Client: The target is the alkaline phosphatase synthesis transcriptional regulatory protein PhoP, from Planctomycetia: MEATIVLAEDEPQLRGLYVEWLRRSGFRVHEAADGGEALAQVRAVRPDLLILDLWMPVLNGLEVVEHLARSSEAVGLRIVILSHQDDAETRLEGFSLGIADYWTKDLSLAELLARIAMVLGSPPSGPGASEAEAEVDG

The starting minibinder is: SLYLSPDELKRFFLKTIKPKRIQRKRELAAAGGDKAERRRIRAKYDKIKEENKPLAEAAIEILKASQAAQ

Backbone model:
Amino acid sequence: MEATIVLAEDEPQLRGLYVEWLRRSGFRVHEAADGGEALAQVRAVRPDLLILDLWMPVLNGLEVVEHLARSSEAVGLRIVILSHQDDAETRLEGFSLGIADYWTKDLSLAELLARIAMVLGSPPSGPGASEAEAEVDG
Amino acid sequence: SLYLSPDELKRFFLKTIKPKRIQRKRELAAAGGDKAERRRIRAKYDKIKEENKPLAEAAIEILKASQAAQ
């Protein structure tokens, strides 16, 4: 089974490198160059995983997560922030909005792939997780 | 059972952490090109960030555990 990833990164050389690596690793990858494109790709593609750079034009990565948290579009979606920033306060905001994890860009490819596999192997916890009072399956 | 809800954690961020990040930005802008003053301001806010770090890290662990437990 081929998992589908949207990768949002505004730096084009790094975006190309990540996309090539992920595709070679067996993922179906769609790319976005800014936060607005990231939202559009989530709607169009319905990915299993969204990987977001924190600092992007139009909408930054946390604004994208906040937007998704207010809509049902994120149900079943796993979101990870991938960033050079590692401060606890920024990470706390991400997790309070429902991201699955927060990673630094200093990861090796092997580490990145292992973490992606772990996130995809876990139940989704994305920001749109169902909270409706409608009857949940027993 | 968890000590803080997700809404309470968001409120902590908005009330305690975010205003200090905004004030740091304002103080750095007011210092302009004064390198010594900018260094002093960064050190002040780095200390505040370090003081808040254990609570922020604990809150992250609570949120991650809550997600894993469904």
């Amino acid at each position: 089974m081929e998992a589908t990833i949207v990768l949002a990164e505004d730096e084009p050389q790094l975006r190309g490198l990540y996309v090539e690596w992920l595709r070679r690793s067996g993922f179906r990858v769609h790319e976005a160059a800014d936060g607005g494109e990231a939202l559009a790709q989530v709607r169009a593609v319905r990915p299993d995983l969204l990987i977001l750079d924190l600092w992007m034009p139009v909408l930054n990565g946390l604004e994208v997560v906040e937007h998704l948290a207010r809509s049902s579009e994120a149900v079943g979606l796993r979101i990870v922030i991938l960033s050079h920033q590692d401060d606890a306060e920024t990470r706390l905001e991400g997790f309070s909005l429902g991201i699955a994890d927060y990673w630094t860009k200093d990861l090796s490819l092997a580490e990145l792939l292992a973490r992606i596999a772990m996130v995809l192997g876990s139940p989704p916890s994305g920001p749109g997780a169902s909270e409706a009072e409608a009857e949940v399956d027993g | 059972s968890l000590y803080l809800s997700p809404d309470e954690l968001k409120r902590f961020f908005l009330k305690t952490i975010k205003p200090k990040r905004i004030q740091r930005k304002r103080e750095l802008a007011a210092a302009g090109g004064d390198k010594a003053e900018r260094r002093r301001i960064r050190a002040k806010y780095d200390k505040i960030k370090e003081e808040n770090k254990p609570l922020a890290e604990a809150a992250i662990e609570i949120l991650k555990a809550s997600q894993a437990a469904q």

Consultant: Every structure and outcome here is a computed view of the interface, not a laboratory measurement.

Client: Binder Phe13 and Ile17 rest against target Glu93 and Glu89 respectively, and binder Arg21 hydrogen-bonds to target Thr90. Is predicted binding lower or higher after F13Y, I17T and R21E?

Consultant: Lower, with no reliable placement on the target. Putting a negative charge near two target glutamates may contribute, though the edits cannot be separated.

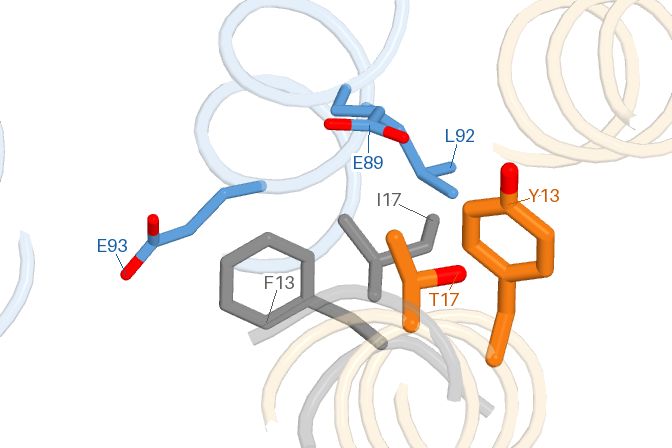
F13Y and I17T are overlaid on the earlier pose, old side chains gray and new orange, with target Glu89, Leu92 and Glu93 blue. These views use one predicted model apiece and draw its polar contacts as dashes; only those that persist from model to model count as bonds in the text.

Client: Back on the starting design, binder Ile17 touches target Glu89, and binder Lys64 target Phe95. What do I17K and K64I do to predicted affinity?

Consultant: They reduce it, and the pose becomes uncertain. Swapping a hydrophobic residue and a charged one may spoil the fit at either site.

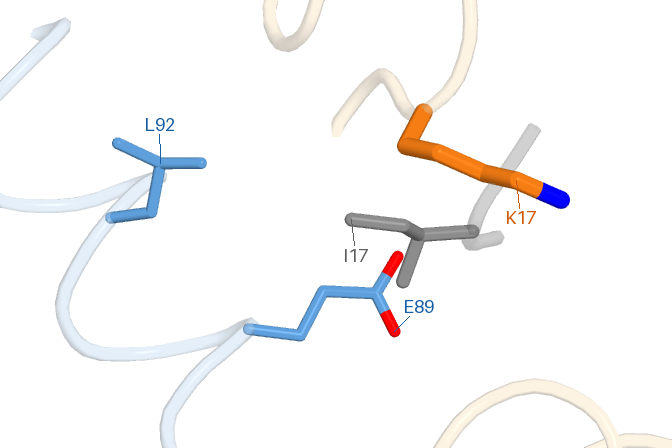
I17K appears beside target Glu89 and Leu92.

Client: Tell me whether I17Y, R21L and A56M leave modelled binding better or worse. The old residues contact target Glu89, Thr90 and Ala88, respectively.

Consultant: Neither; it looks about equal, so the starting design stays. Binder Tyr17 hydrogen-bonds to target Glu89, which binder Leu21 also touches, and binder Met56 spans target Ala88, Glu89 and Leu92. Losing the arginine's hydrogen bond may offset these gains.

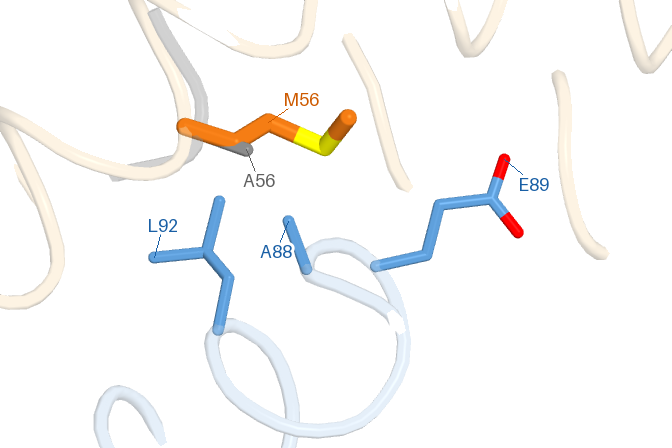
A56M is shown with target Ala88, Glu89 and Leu92.

Client: Binder Ile60 nestles among target Ala88, Arg91, Leu92 and Phe95, while binder Lys53 and Gln70 graze target Ala88 and Pro123. In which direction do K53W, I60N and Q70Y push predicted binding?

Consultant: Downward, with no dependable pose. I suspect polar asparagine is a poor substitute for isoleucine in that largely hydrophobic patch.

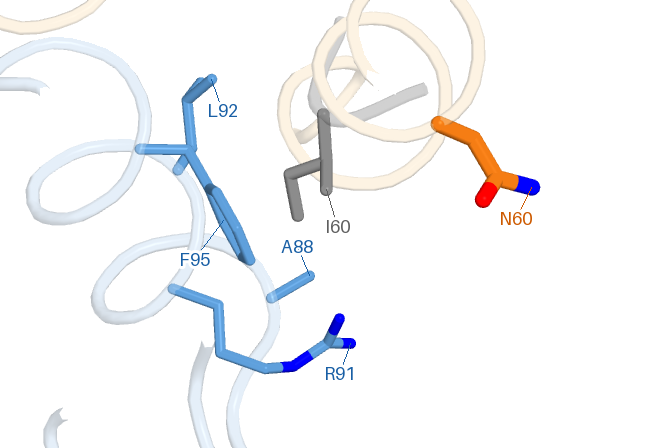
I60N is overlaid near target Ala88, Arg91, Leu92 and Phe95.

Client: Binder Phe12 has no steady partner, while binder Phe13 and Ile17 meet target Glu93 and Glu89. Does the design with F12V, F13E and I17M show enhanced predicted affinity?

Consultant: No, diminished, and its placement is unclear. The new glutamate plausibly gives up the ring's packing and repels target Glu93.

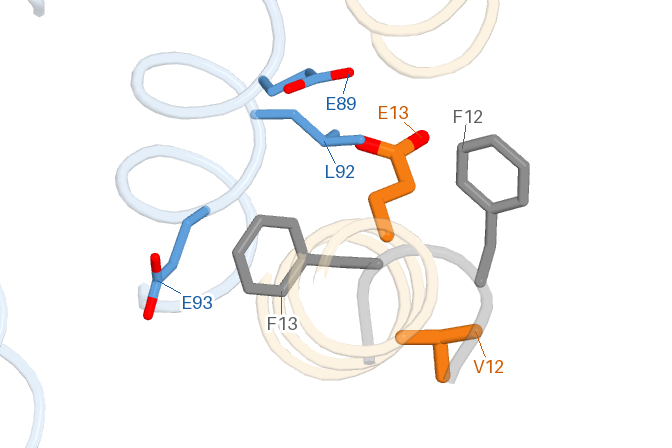
F13E and F12V are overlaid near target Glu89, Leu92 and Glu93.

Client: Binder Lys53 brushes target Ala88, and binder Leu63 leans on target Phe95. Is computed binding lower or higher after K53N and L63Y?

Consultant: Much higher, making this the best design so far. Binder Tyr63 lies against target Phe95, while binder Asn53 only skims the surface. Binder Leu9 now reaches target Leu92 and Phe95, and binder Arg21 forms a salt bridge with target Glu89. Pairing two aromatic rings may improve the seating, but either edit could be responsible.

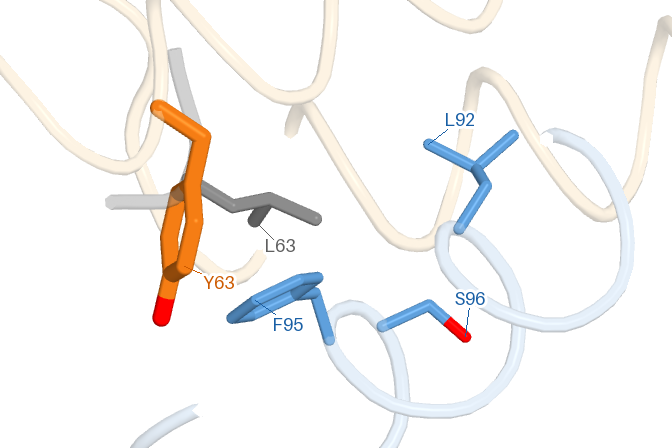
L63Y appears with target Leu92, Phe95 and Ser96.

Client: In that design, binder Phe13 covers target Leu92, Glu93 and Ser96; binder Lys49 touches target Glu89 and salt-bridges to Asp87; binder Gln67 grazes target Ser125. What do F13N, K49R and Q67N do to expected affinity?

Consultant: They reduce it sharply. Binder Asn13 keeps its neighbours and hydrogen-bonds to target Ser96, but the salt bridges from binder positions 21 and 49 disappear. New polar contacts apparently cannot make up for those bridges and the ring.

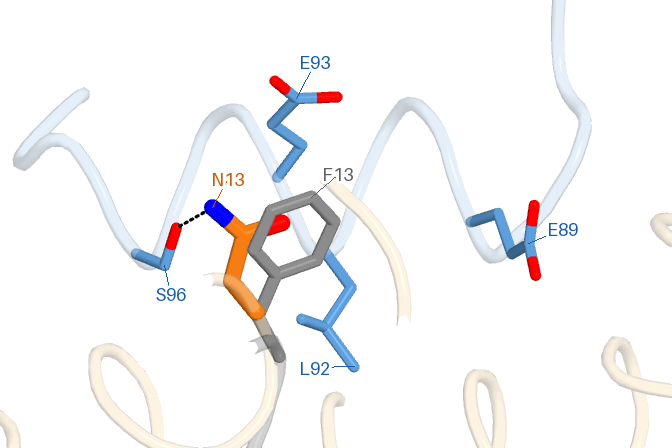
F13N is shown with target Glu89, Leu92, Glu93 and Ser96.

Client: Tell me whether P6L, F12I and I17Y leave predicted binding better or worse than the best design so far. Binder Pro6 has no steady partner; binder Phe12 and Ile17 touch target Leu92 and Glu89, respectively.

Consultant: Better, and all three carry forward. Binder Leu6 reaches target Ser96 and Gly98, and binder Tyr17 covers target Glu89 and Leu92, while binder Ile12 hardly meets that leucine. The larger side chains at 6 and 17 probably broaden the packing.

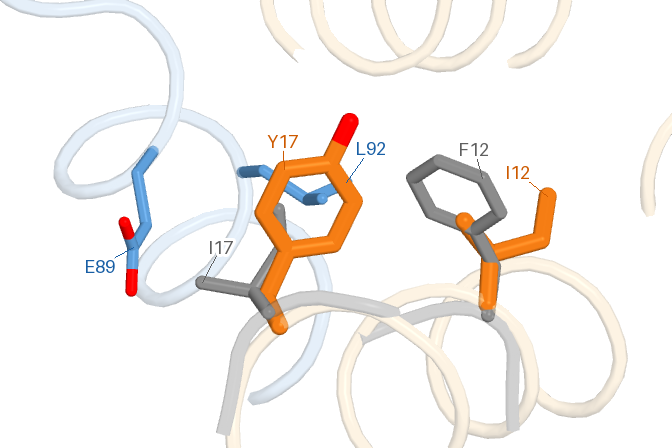
I17Y and F12I appear beside target Glu89 and Leu92.

Client: Binder Leu6 now meets target Ser96 and Gly98. Binder Leu9 sits on target Leu92, Phe95 and Ser96, and binder Ala59 grazes target Leu92. In which direction do L6R, L9D and A59K push modelled binding?

Consultant: Steeply downward, leaving no trustworthy pose. Burying a charged aspartate against the target's leucine and phenylalanine is probably costly.

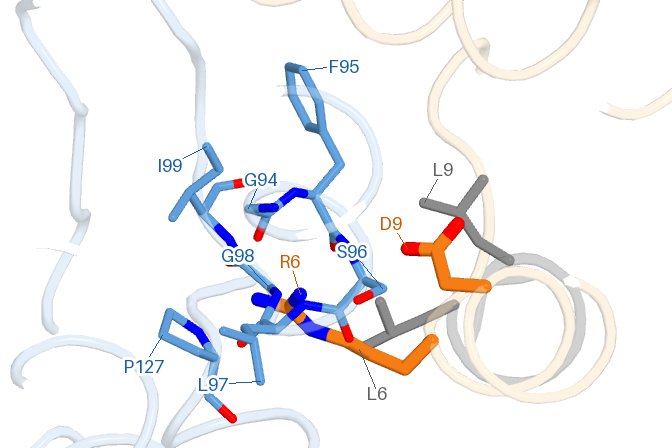
L6R and L9D are overlaid near target Phe95, Ser96 and Gly98.

Client: Binder Arg21 forms salt bridges with target Glu89 and Glu93, binder Lys49 with target Asp87, and binder Lys64 with target Asp101. Do R21K, K49Y and K64Y enhance predicted affinity?

Consultant: No, it is greatly diminished, with no settled placement. Tyrosines cannot form salt bridges, and lysine may not span two glutamates as arginine does.

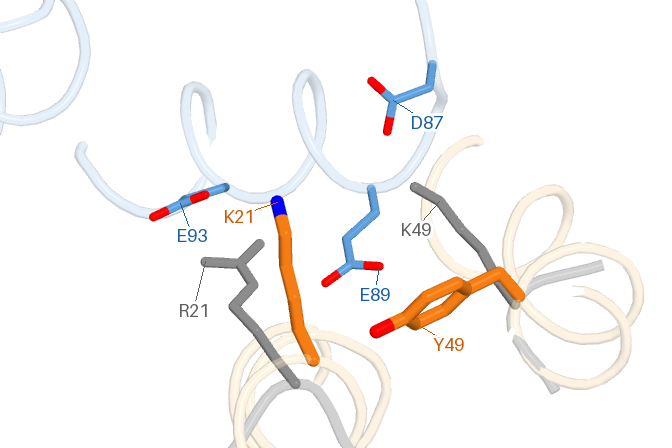
R21K and K49Y are overlaid near target Asp87, Glu89 and Glu93.

Client: Binder Ile22 and Gln23 make no lasting target contact. Is predicted binding lower or higher after I22K and Q23P?

Consultant: Much lower, and the pose is uncertain. Contacts do not explain it, but proline may disrupt the binder's first helix.

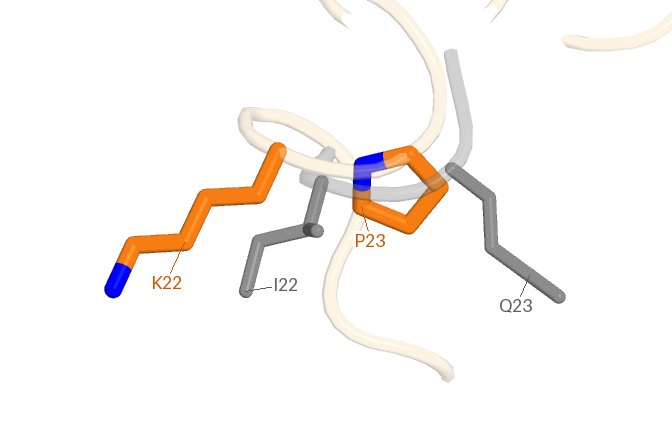
I22K and Q23P are overlaid with no target residue nearby.

Client: Binder Leu2, Lys20 and Lys25 also lack steady target contacts. What do L2P, K20L and K25R do to computed affinity?

Consultant: They raise it, and all three are kept. Binder Lys49 switches its salt bridge from target Asp87 to Glu89, but no new residue steadily touches the target, so the cause is unclear. This proline sits in a loop, where it is usually easier to accommodate.

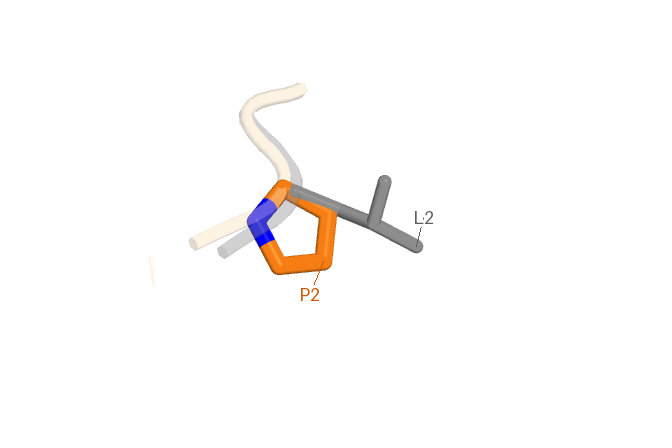
L2P is shown with no target residue nearby.

Client: Binder Tyr17 rests on target Glu89 and Leu92, binder Arg21 bridges target Glu89 and Glu93, and binder Asn53 touches target Ala88. Tell me whether Y17R, R21D and N53V make predicted binding better or worse.

Consultant: Far worse, without a reliable pose. Aspartate likely turns attraction to those glutamates into repulsion.

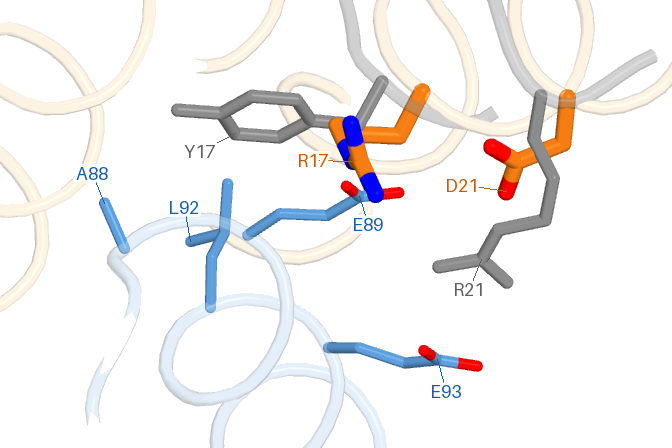
Y17R and R21D are overlaid near target Ala88, Glu89, Leu92 and Glu93.

Client: In which direction do R21N and I60Q push expected binding? Binder Arg21 holds those same glutamates, and binder Ile60 fits against target Arg91, Leu92 and Phe95.

Consultant: Sharply downward, with the placement in doubt. Neutral, polar amides presumably replace neither the arginine's charge nor the isoleucine's hydrophobic packing.

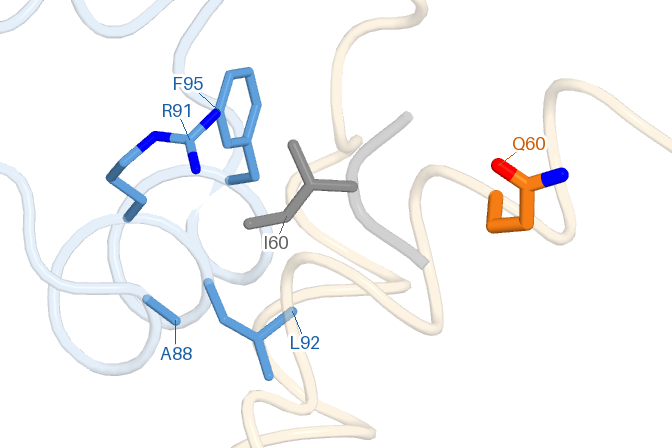
I60Q is overlaid near target Ala88, Arg91, Leu92 and Phe95.

Client: Binder Phe13 and Tyr17 share target Leu92, and binder Lys49 pairs with target Glu89. Does the design with F13Y, Y17K and K49H show enhanced modelled affinity?

Consultant: No, it is much diminished, and no clear pose emerges. Mostly neutral histidine probably forfeits the salt bridge, and both other edits bring more polarity beside the target's leucine.

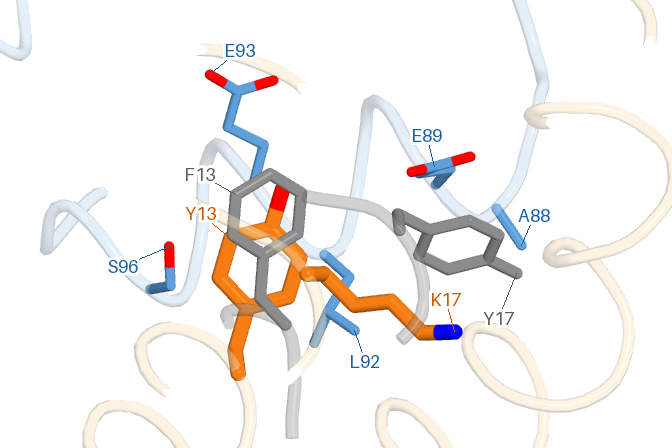
F13Y and Y17K appear with target Glu89, Leu92, Glu93 and Ser96.

Client: Binder Phe13 contacts target Leu92 and Glu93; binder Glu57 touches target Ala88 and salt-bridges to Arg91. Is predicted binding lower or higher after F13G and E57Q?

Consultant: Much lower, with no dependable placement. Glycine removes the ring and may loosen the helix, while glutamine lacks the bridging charge.

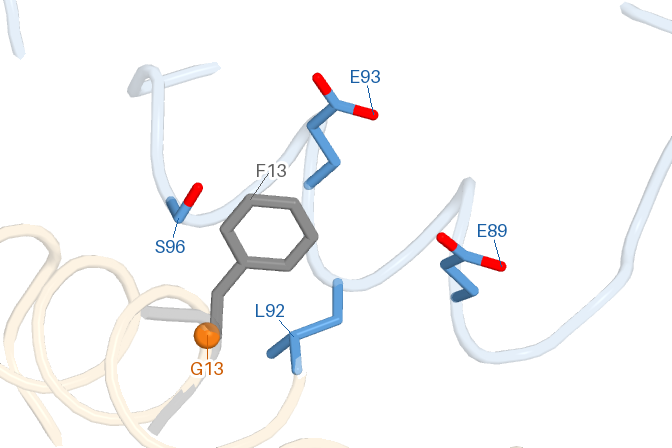
F13G is overlaid near target Glu89, Leu92, Glu93 and Ser96.

Client: Binder Tyr17 lies across target Glu89 and Leu92, while binder Leu55 has no steady partner. What do Y17P and L55I do to predicted affinity?

Consultant: They reduce it greatly, leaving the pose unresolved. Proline likely distorts the helix as well as giving up the ring's packing.

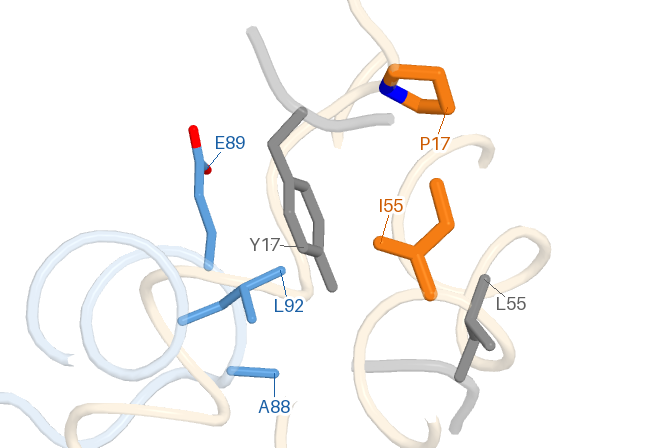
Y17P and L55I are overlaid near target Ala88, Glu89 and Leu92.

Client: Binder Phe13, Ala56 and Ile60 all contact target Leu92. Tell me whether F13A, A56G and I60Y leave computed binding better or worse.

Consultant: Far worse, with no convincing placement. Two smaller residues may leave gaps around that leucine, while tyrosine may crowd the isoleucine's site.

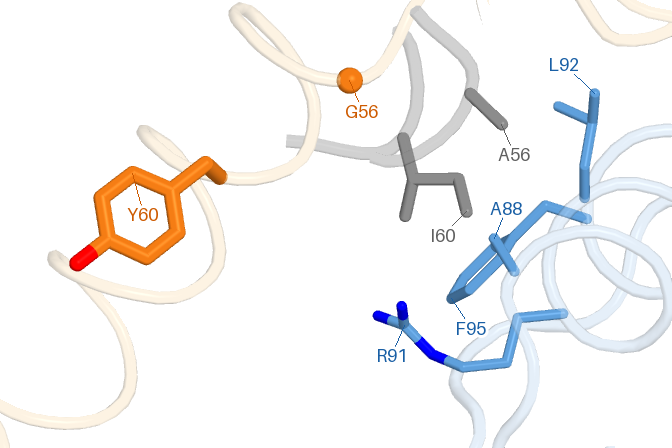
I60Y and A56G are overlaid near target Ala88, Arg91, Leu92 and Phe95.

Client: Binder Tyr17 and Arg21 both engage target Glu89, and binder Tyr63 meets target Phe95. In which direction do Y17K, R21Y and Y63W push predicted binding?

Consultant: Far downward, and the pose is unreliable. Losing the arginine's salt bridges is a plausible cause, though tryptophan may also be too bulky.

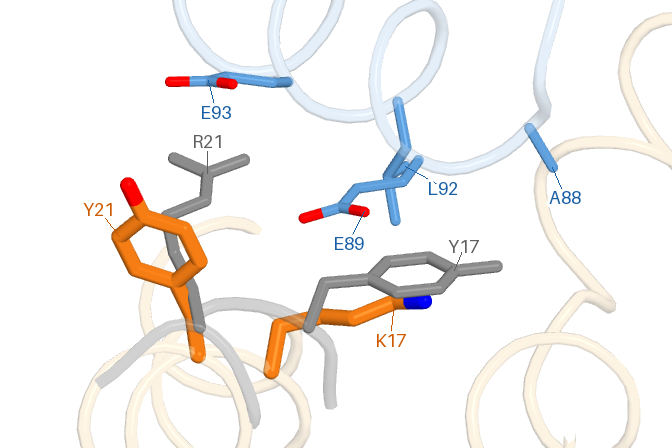
R21Y and Y17K are overlaid near target Ala88, Glu89, Leu92 and Glu93.

Client: Which design is best overall?

Consultant: The one carrying L2P, P6L, F12I, I17Y, K20L, K25R, K53N and L63Y, predicted to bind far better than the start: SPYLSLDELKRIFLKTYKPLRIQRRRELAAAGGDKAERRRIRAKYDKIKEENNPLAEAAIEIYKASQAAQ

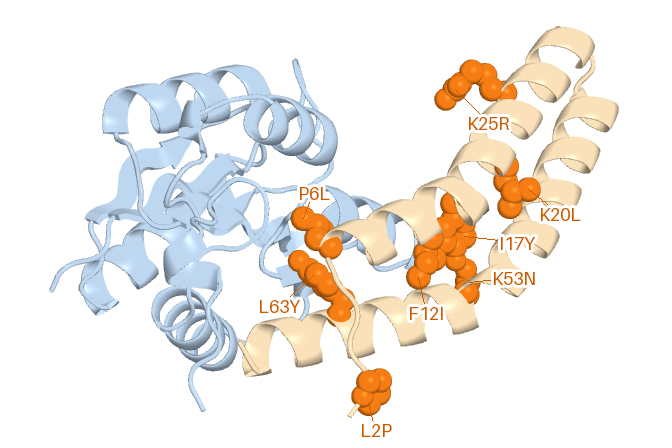
The final complex shows the target pale blue, the binder pale orange and the changed side chains as orange spheres.

Client: What does this target want from a binder?

Consultant: The predictions favor two helices covering target Leu92, Phe95 and Ser96 with largely hydrophobic side chains: binder leucines at 6 and 9, phenylalanine at 13, tyrosines at 17 and 63, and isoleucine at 60. Around them, they favor complementary charges: binder Arg21 for target Glu89 and Glu93, binder Lys49 for target Glu89, binder Glu57 for target Arg91, and binder Lys64 for target Asp101.

They disfavor charged or small polar residues in the hydrophobic patch, shrinking binder Phe13, acids at binder position 21, and prolines in the middle of the first helix. Since every design combines edits, each single-position preference remains an inference.